# Fitting a minibinder to NimA

The target is Halobacterium nitroimidazole reductase NimA, of the pyridoxamine 5'-phosphate oxidase superfamily.

Target sequence: MSHTRGVHLDAEERDAFLGAGGTGVVSFADASGPPHSIPVSYGYDDDTESFFFRLAYHADTEKPDPEDAAVSFVVYGETDEGWRSVVAKGDLESTDEDAVSTSALEALRRVDIPLVDVFERAPVETDFEFFRLQPTEFTGRKEAPPDE

Starting binder, 70 residues: SYMVRMMRRPAVKIAKSLIMAIHYATFKIKLLEARGEDPEEIERLKKLKEKLDERLDEVLEILRILEKMQ

Predicted starting complex, target first:
């Protein structure tokens, strides 16, 4: 019985939930301990099925270098139709100017900066760059509707 | 085409810079509001953000026009 209920989002439902952008959590692997998880704002381009992030870039930090890093990215939230989540996995790439879509730029513009980012951010001299994630694994889940 | 690509690249760079500036202004506004400090600076930053948003609208429109020329 539960086998016949929709638990996974199809691509249209997934893209609708992601929208043009929002917030989520990117996680980096760490061979010596727990993964590093960072709350981030994202843009999403459904034409290329790609995420775009604004991430801090430090040459001499102990934090993982986001260039070419393998990551897991999670977006989740409540909608009028119930709870939704998306998990995307792949390698981060630095962007060049030709890679960033106009729709991704518009999404990044409209994303509110979460208060968590405000209290955790370094001073304004911290460099930020845009990175792209084109997922090699890309799944969405939805809460089964009530039987009513 | 080559010409569209050549025009697009600097517009994307400008858009990215404007978005970063808007984000930094938003960050500073939220920080000052959370601390209950400096309402004059908050107002200045809100006006600056409004001007940056207007400039970004112009750049995004250029990008949309360039996409149609393709």

The binder meets the target with two helices. The first runs from the acidic loop around target E97, past target L105, L108 and F130, to target V118. The second lies along the target helix bearing T102, E106 and R109.

All structures and effects on binding described here come from computation, not experiment. Each trial alters the working design, the best so far, and is compared with it. Swaps always name binder residues.

## The acidic loop and neighboring surfaces

Problem 1. Binder K13 rests against target E97. What does K13->R do?

Solution. Predicted affinity rises, and R13 enters the working design. It keeps the packing and adds a salt bridge to E97, probably helped by arginine's broad charged tip. Farther off, binder Y24 reaches target L115 and binder K30 pairs with target D112.

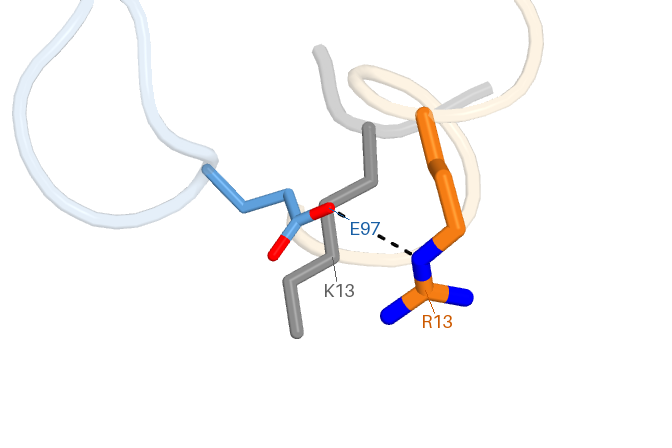
K13->R beside target E97, with the old side chain gray, the new one orange and target residues blue. Each close-up shows one of several predicted models, with close polar atoms joined by dashes; the description keeps to bonds found in a majority of the models.

Problem 2. Binder K16 engages target E129, F130 and the T95 backbone, I19 touches target L108 and R109, and L56 touches R109. How do K16->R, I19->M and L56->F fare together?

Solution. This is a much poorer predicted binder. M19 and F56 retain the old contacts, with M19 adding F130, but R16 merely leans on target D96. Losing lysine's polar links is a plausible cause, though no swap is isolated.

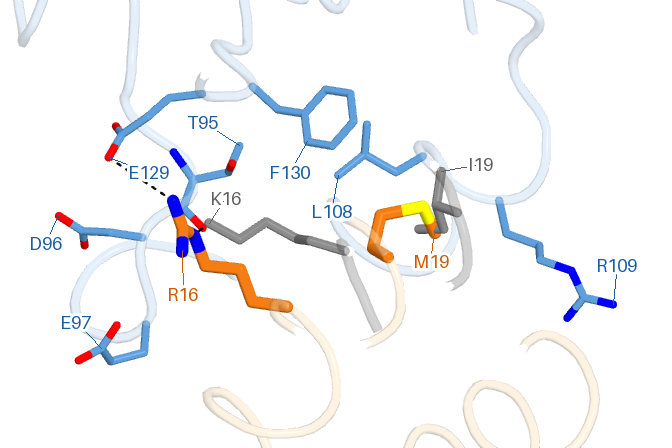
K16->R and I19->M near target T95, L108, E129 and F130.

Problem 3. Binder V12 touches target E97, V100 and L105, while Y24 touches target L115, D53 pairs with target R109, and L60 meets target E106. What follows from V12->I, Y24->F, D53->P and L60->F?

Solution. The set is predicted to be tolerated, without gain, and is not kept. I12 and F24 preserve their contacts, and F60 spreads over target T102, L105, E106 and R109. P53 loses the salt bridge but retains a backbone hydrogen bond. Gains and losses may cancel.

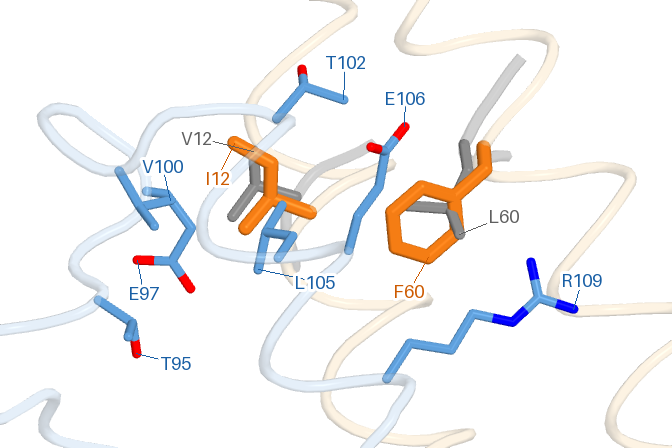
L60->F and V12->I near target V100, L105 and E106.

Problem 4. Binder K30 forms a salt bridge with target D112. Does K30->R matter?

Solution. Predicted affinity holds steady, and lysine stays. R30 finds no lasting partner, suggesting that this bridge contributes little.

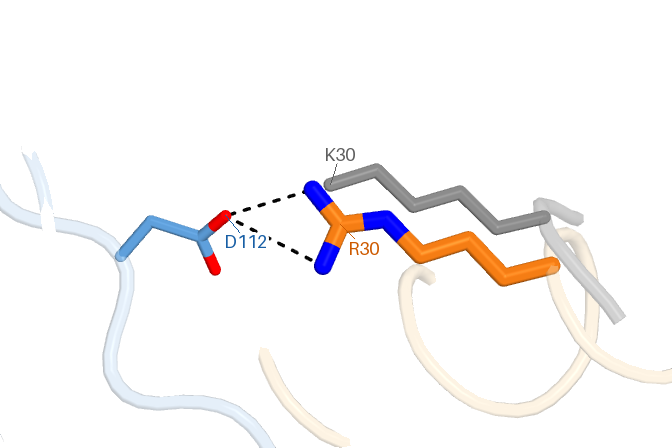
K30->R near target D112.

## Around target V100 and T102

Problem 5. Binder L63 lies against target T102. What is the effect of L63->K?

Solution. Predicted affinity falls. K63 hydrogen-bonds to T102 and the target V100 backbone and touches target L105, but binder R8 loses its bonds to the loop backbone and V12 leaves L105. The new contacts may come at the first helix's expense.

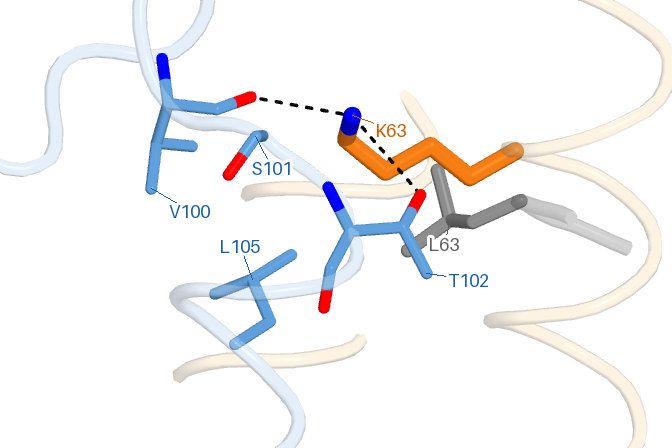
L63->K beside target V100, T102 and L105.

Problem 6. Binder R8 bonds to the backbone of target E97 and V100, K30 pairs with target D112, and L56 touches target R109. What about R8->W, K30->V and L56->K?

Solution. The combination is predicted to be very damaging. W8 touches target T102 and keeps the E97 bond but loses the V100 bond, and V30 has no stable partner. K56 puts positive charge beside R109, so repulsion may add to the cost.

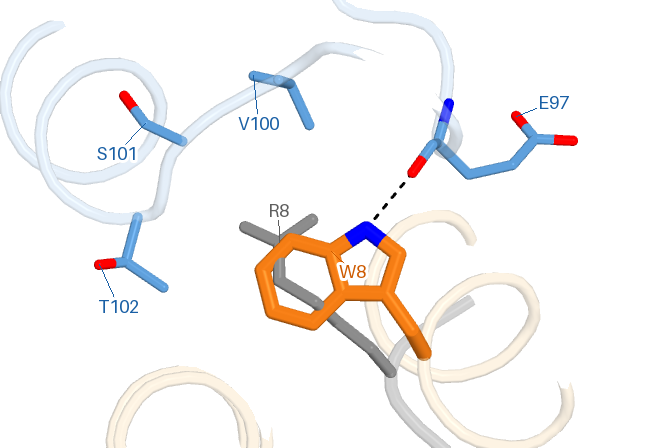
R8->W near target E97, V100 and T102.

Problem 7. Binder R9, R13 and R64 form salt bridges with target D98, E97 and E106, respectively, and L63 touches target T102. How do R9->N, R13->Q, L63->F and R64->S work out?

Solution. Predicted affinity falls steeply. N9 and Q13 still reach E97, F63 covers target V100, S101, T102 and L105, and S64 only grazes T102. The salt bridges are gone, which probably outweighs the added packing on this acidic surface.

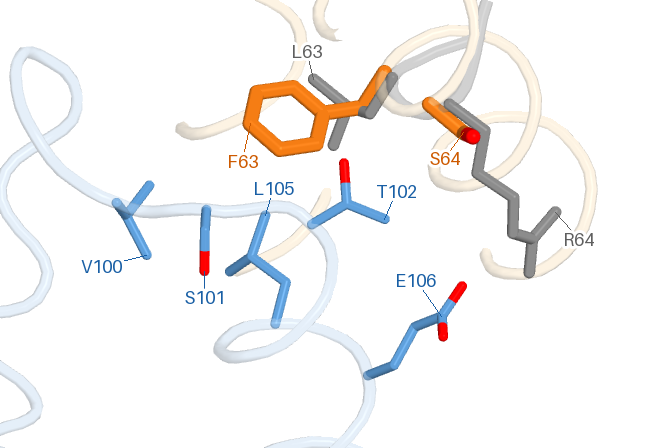
L63->F and R64->S near target V100, T102 and E106.

## Target F130 and the R109 helix

Problem 8. Binder M20 contacts target R54, F128 and F130, E41 has no steady target partner, and D53 pairs with target R109. What comes of M20->K, E41->R and D53->H?

Solution. The result is a better predicted binder and becomes the working design. K20 stays on both phenylalanines, and R41 remains out of contact. H53 replaces the salt bridge with packing and a hydrogen bond to R109, keeping the backbone bond. Binder I19 also reaches target L105, and H23 bonds to the target L108 backbone. Closer seating may explain the gain, but the credit cannot be divided.

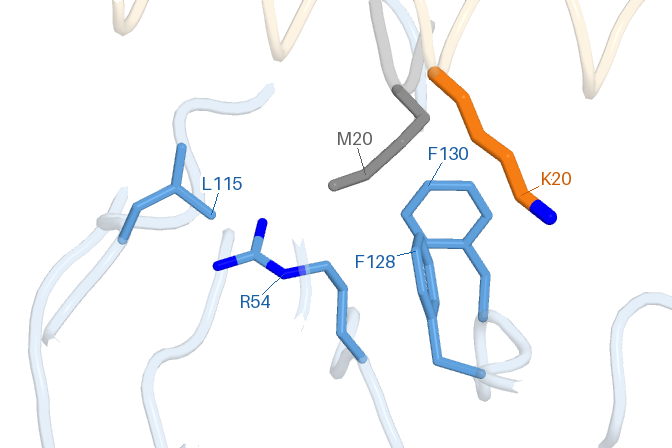
M20->K near target R54, F128 and F130.

Problem 9. Binder L60 sits against target E106. How does L60->W perform?

Solution. Predicted affinity falls sharply, although W60 hydrogen-bonds to E106 and touches target L105 and R109. The contacts just gained by binder I19 and H23 disappear. Phenylalanine was tolerated here alongside other swaps, so the larger tryptophan may push the first helix out of place.

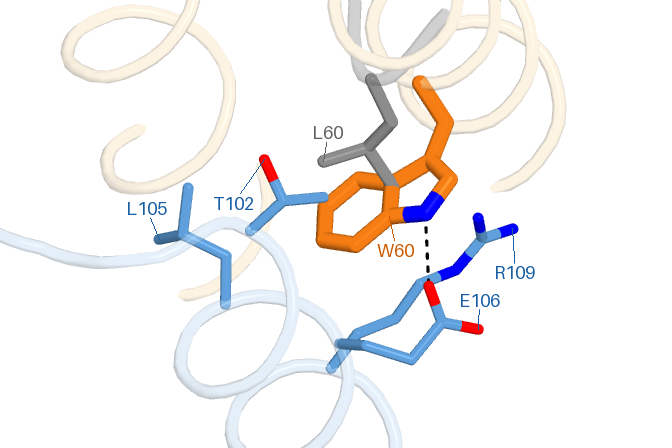
L60->W among target T102, L105, E106 and R109.

Problem 10. Binder K20 touches target F128 and F130, H23 meets F130 and the target L108 backbone, K30 pairs with target D112, and L56 touches target R109. What do K20->A, H23->Q, K30->R and L56->F bring?

Solution. They are predicted to be advantageous, and all enter the working design. A20 only brushes the phenylalanines, Q23 hydrogen-bonds to target R54 while staying on F130, and R30 pairs with D112. F56 spans target L105 and R109. The Q23 bond and broader packing are plausible contributors. F56 also appeared in trial 2, so a group's outcome says little about any one member.

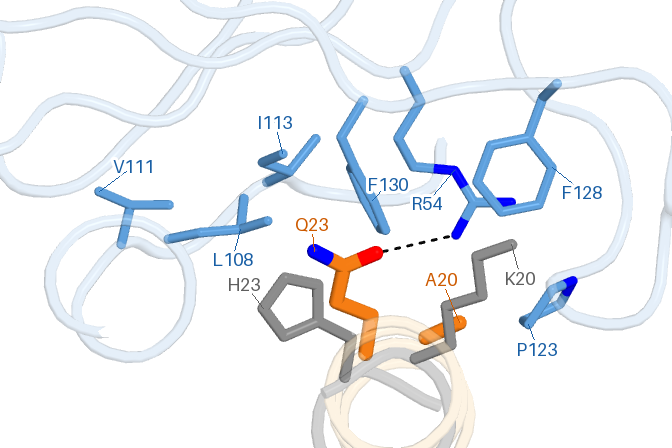
H23->Q and K20->A near target R54, F128 and F130.

Problem 11. Binder F56 now covers target L105 and R109. What happens with F56->N?

Solution. This makes a poorer predicted binder. N56 hardly reaches R109, and both binder I19's packing and H53's backbone bond to that arginine are lost. A small polar side chain apparently cannot replace the ring against leucine and arginine's nonpolar stem.

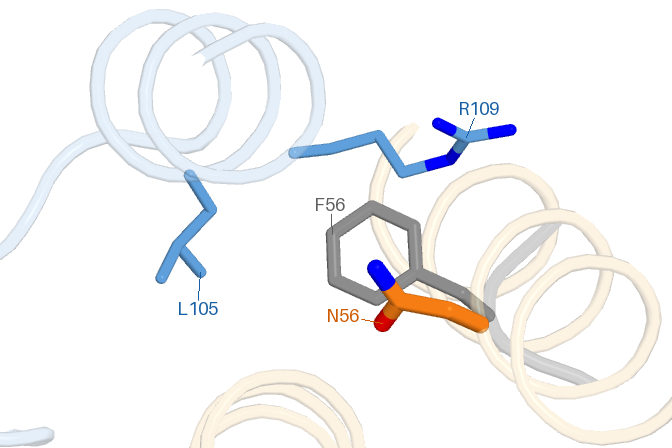
F56->N beside target L105 and R109.

## The patch around target L105 and its borders

Problem 12. Binder V12 touches target E97, V100 and L105, I19 touches target L108, R109 and F130, and F56 covers L105 and R109. What results from V12->L, I19->R and F56->M?

Solution. Predicted affinity falls heavily, and the binder cannot be placed reliably. No contacts can be read, though burying R19's charge near R109 is a reasonable suspect.

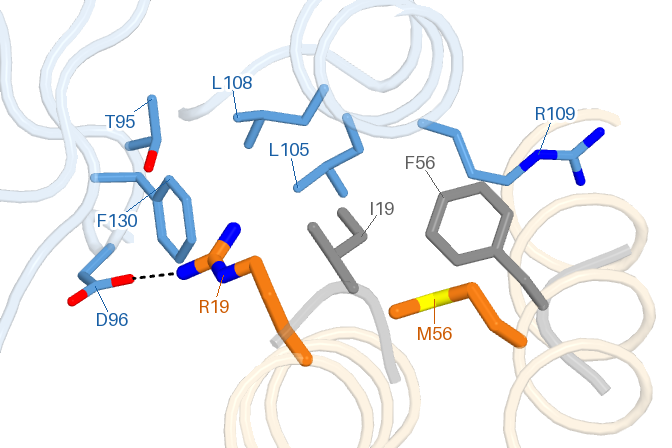
I19->R and F56->M with target L105, L108, R109 and F130.

Problem 13. Binder L63 now only skims target T102 and L105. What does L63->Q change?

Solution. The swap is predicted to be damaging. Q63 makes faint contact with target V100 and T102, and binder V12 leaves L105, as it did with lysine or phenylalanine at 63. This position may help seat the first helix.

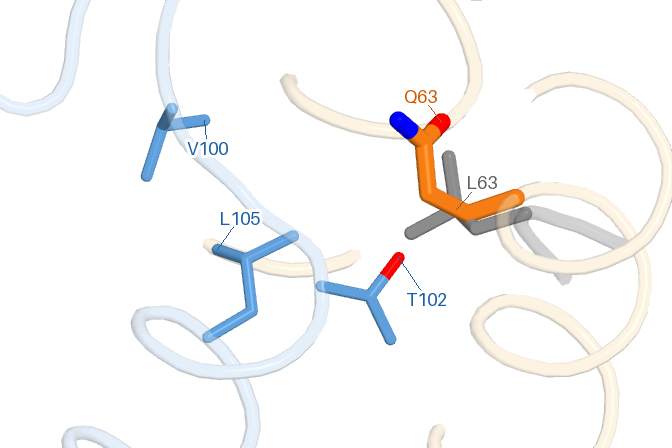
L63->Q near target V100, T102 and L105.

Problem 14. Binder V12 rests on target E97, V100 and L105, R13 leans on E97, and E67 hydrogen-bonds to target T102. How do V12->S, R13->T and E67->L fare?

Solution. A far poorer predicted binder results. S12 and L67 make only glancing contact, T13 has no steady partner, and binder R8 loses its backbone bonds. The grip on the loop probably loosens.

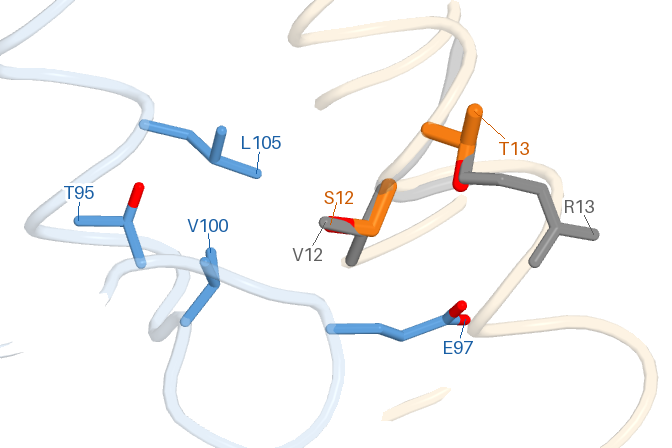
V12->S and R13->T near target E97, V100 and L105.

## Along the first helix

Problem 15. Binder R9 touches target E97 and pairs with D98, A15 grazes target L105, and Q23 meets target R54 and F130. What follows R9->M, A15->D and Q23->L?

Solution. The set is predicted to be severely damaging, and the placement is too uncertain to assign contacts. Removing polar links while putting a charge beside L105 could explain it.

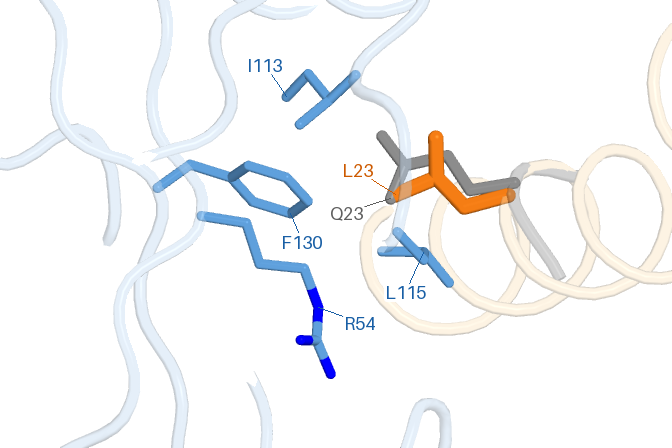
Q23->L with target R54, I113, L115 and F130.

Problem 16. Binder V4 has no lasting target contact, F27 lies on target L115, and L63 skims target T102 and L105. What about V4->I, F27->Y and L63->I?

Solution. Predicted affinity is essentially unchanged, so the working design stands. I4 stays out of contact, Y27 touches L115 and target P123, and I63 rests on T102. These conservative swaps seem to preserve the fit.

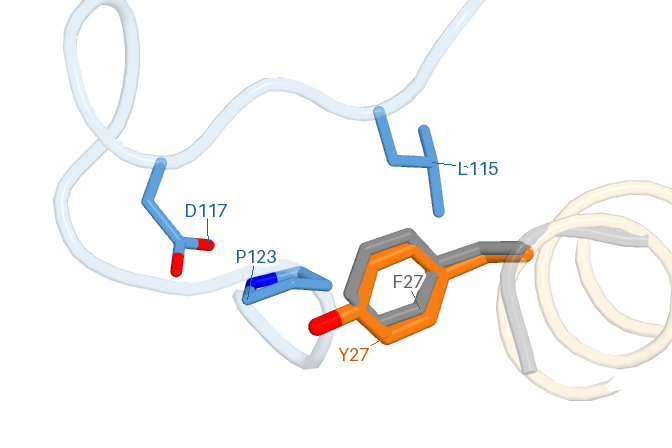
F27->Y near target L115, D117 and P123.

## The resulting interface

The best design comes from trial 10 and is a far better predicted binder than the start, with a confidently modelled interface. It carries K13->R, M20->A, H23->Q, K30->R, E41->R, D53->H and L56->F.

Final sequence: SYMVRMMRRPAVRIAKSLIAAIQYATFKIRLLEARGEDPERIERLKKLKEKLHERFDEVLEILRILEKMQ

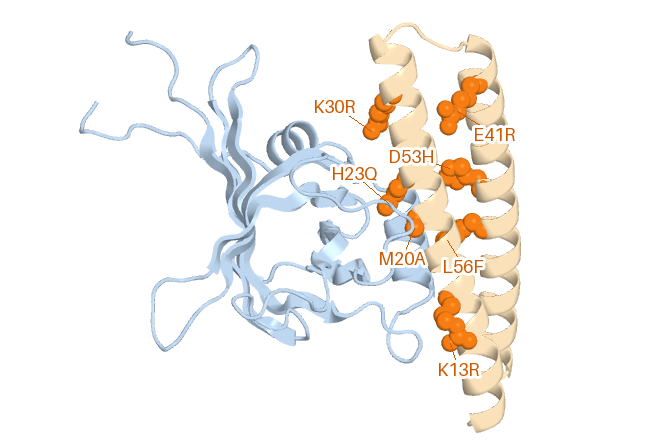
The final complex, with the target pale blue, the binder pale orange and changed side chains as orange spheres.

The predictions favor basic residues facing the target's acidic loop and E129: binder R8, R9, R13 and K16. In the center, they favor nonpolar V12, I19 and F56 against target V100, L105, L108, F130 and the stem of R109. Binder Q23 bonds to target R54, while H53, D57, R64 and E67 supply polar partners for target R109, E106 and T102. Much of this rests on grouped swaps or modelled contacts alone, and positions 20 and 30 appear forgiving.

Single swaps argue against tryptophan at binder position 60, asparagine at 56, and lysine or glutamine at 63. Grouped swaps caution against removing the arginines that face acidic residues or placing charge in the nonpolar center. The predictions do not favor extra local contacts that disturb the first helix's hold.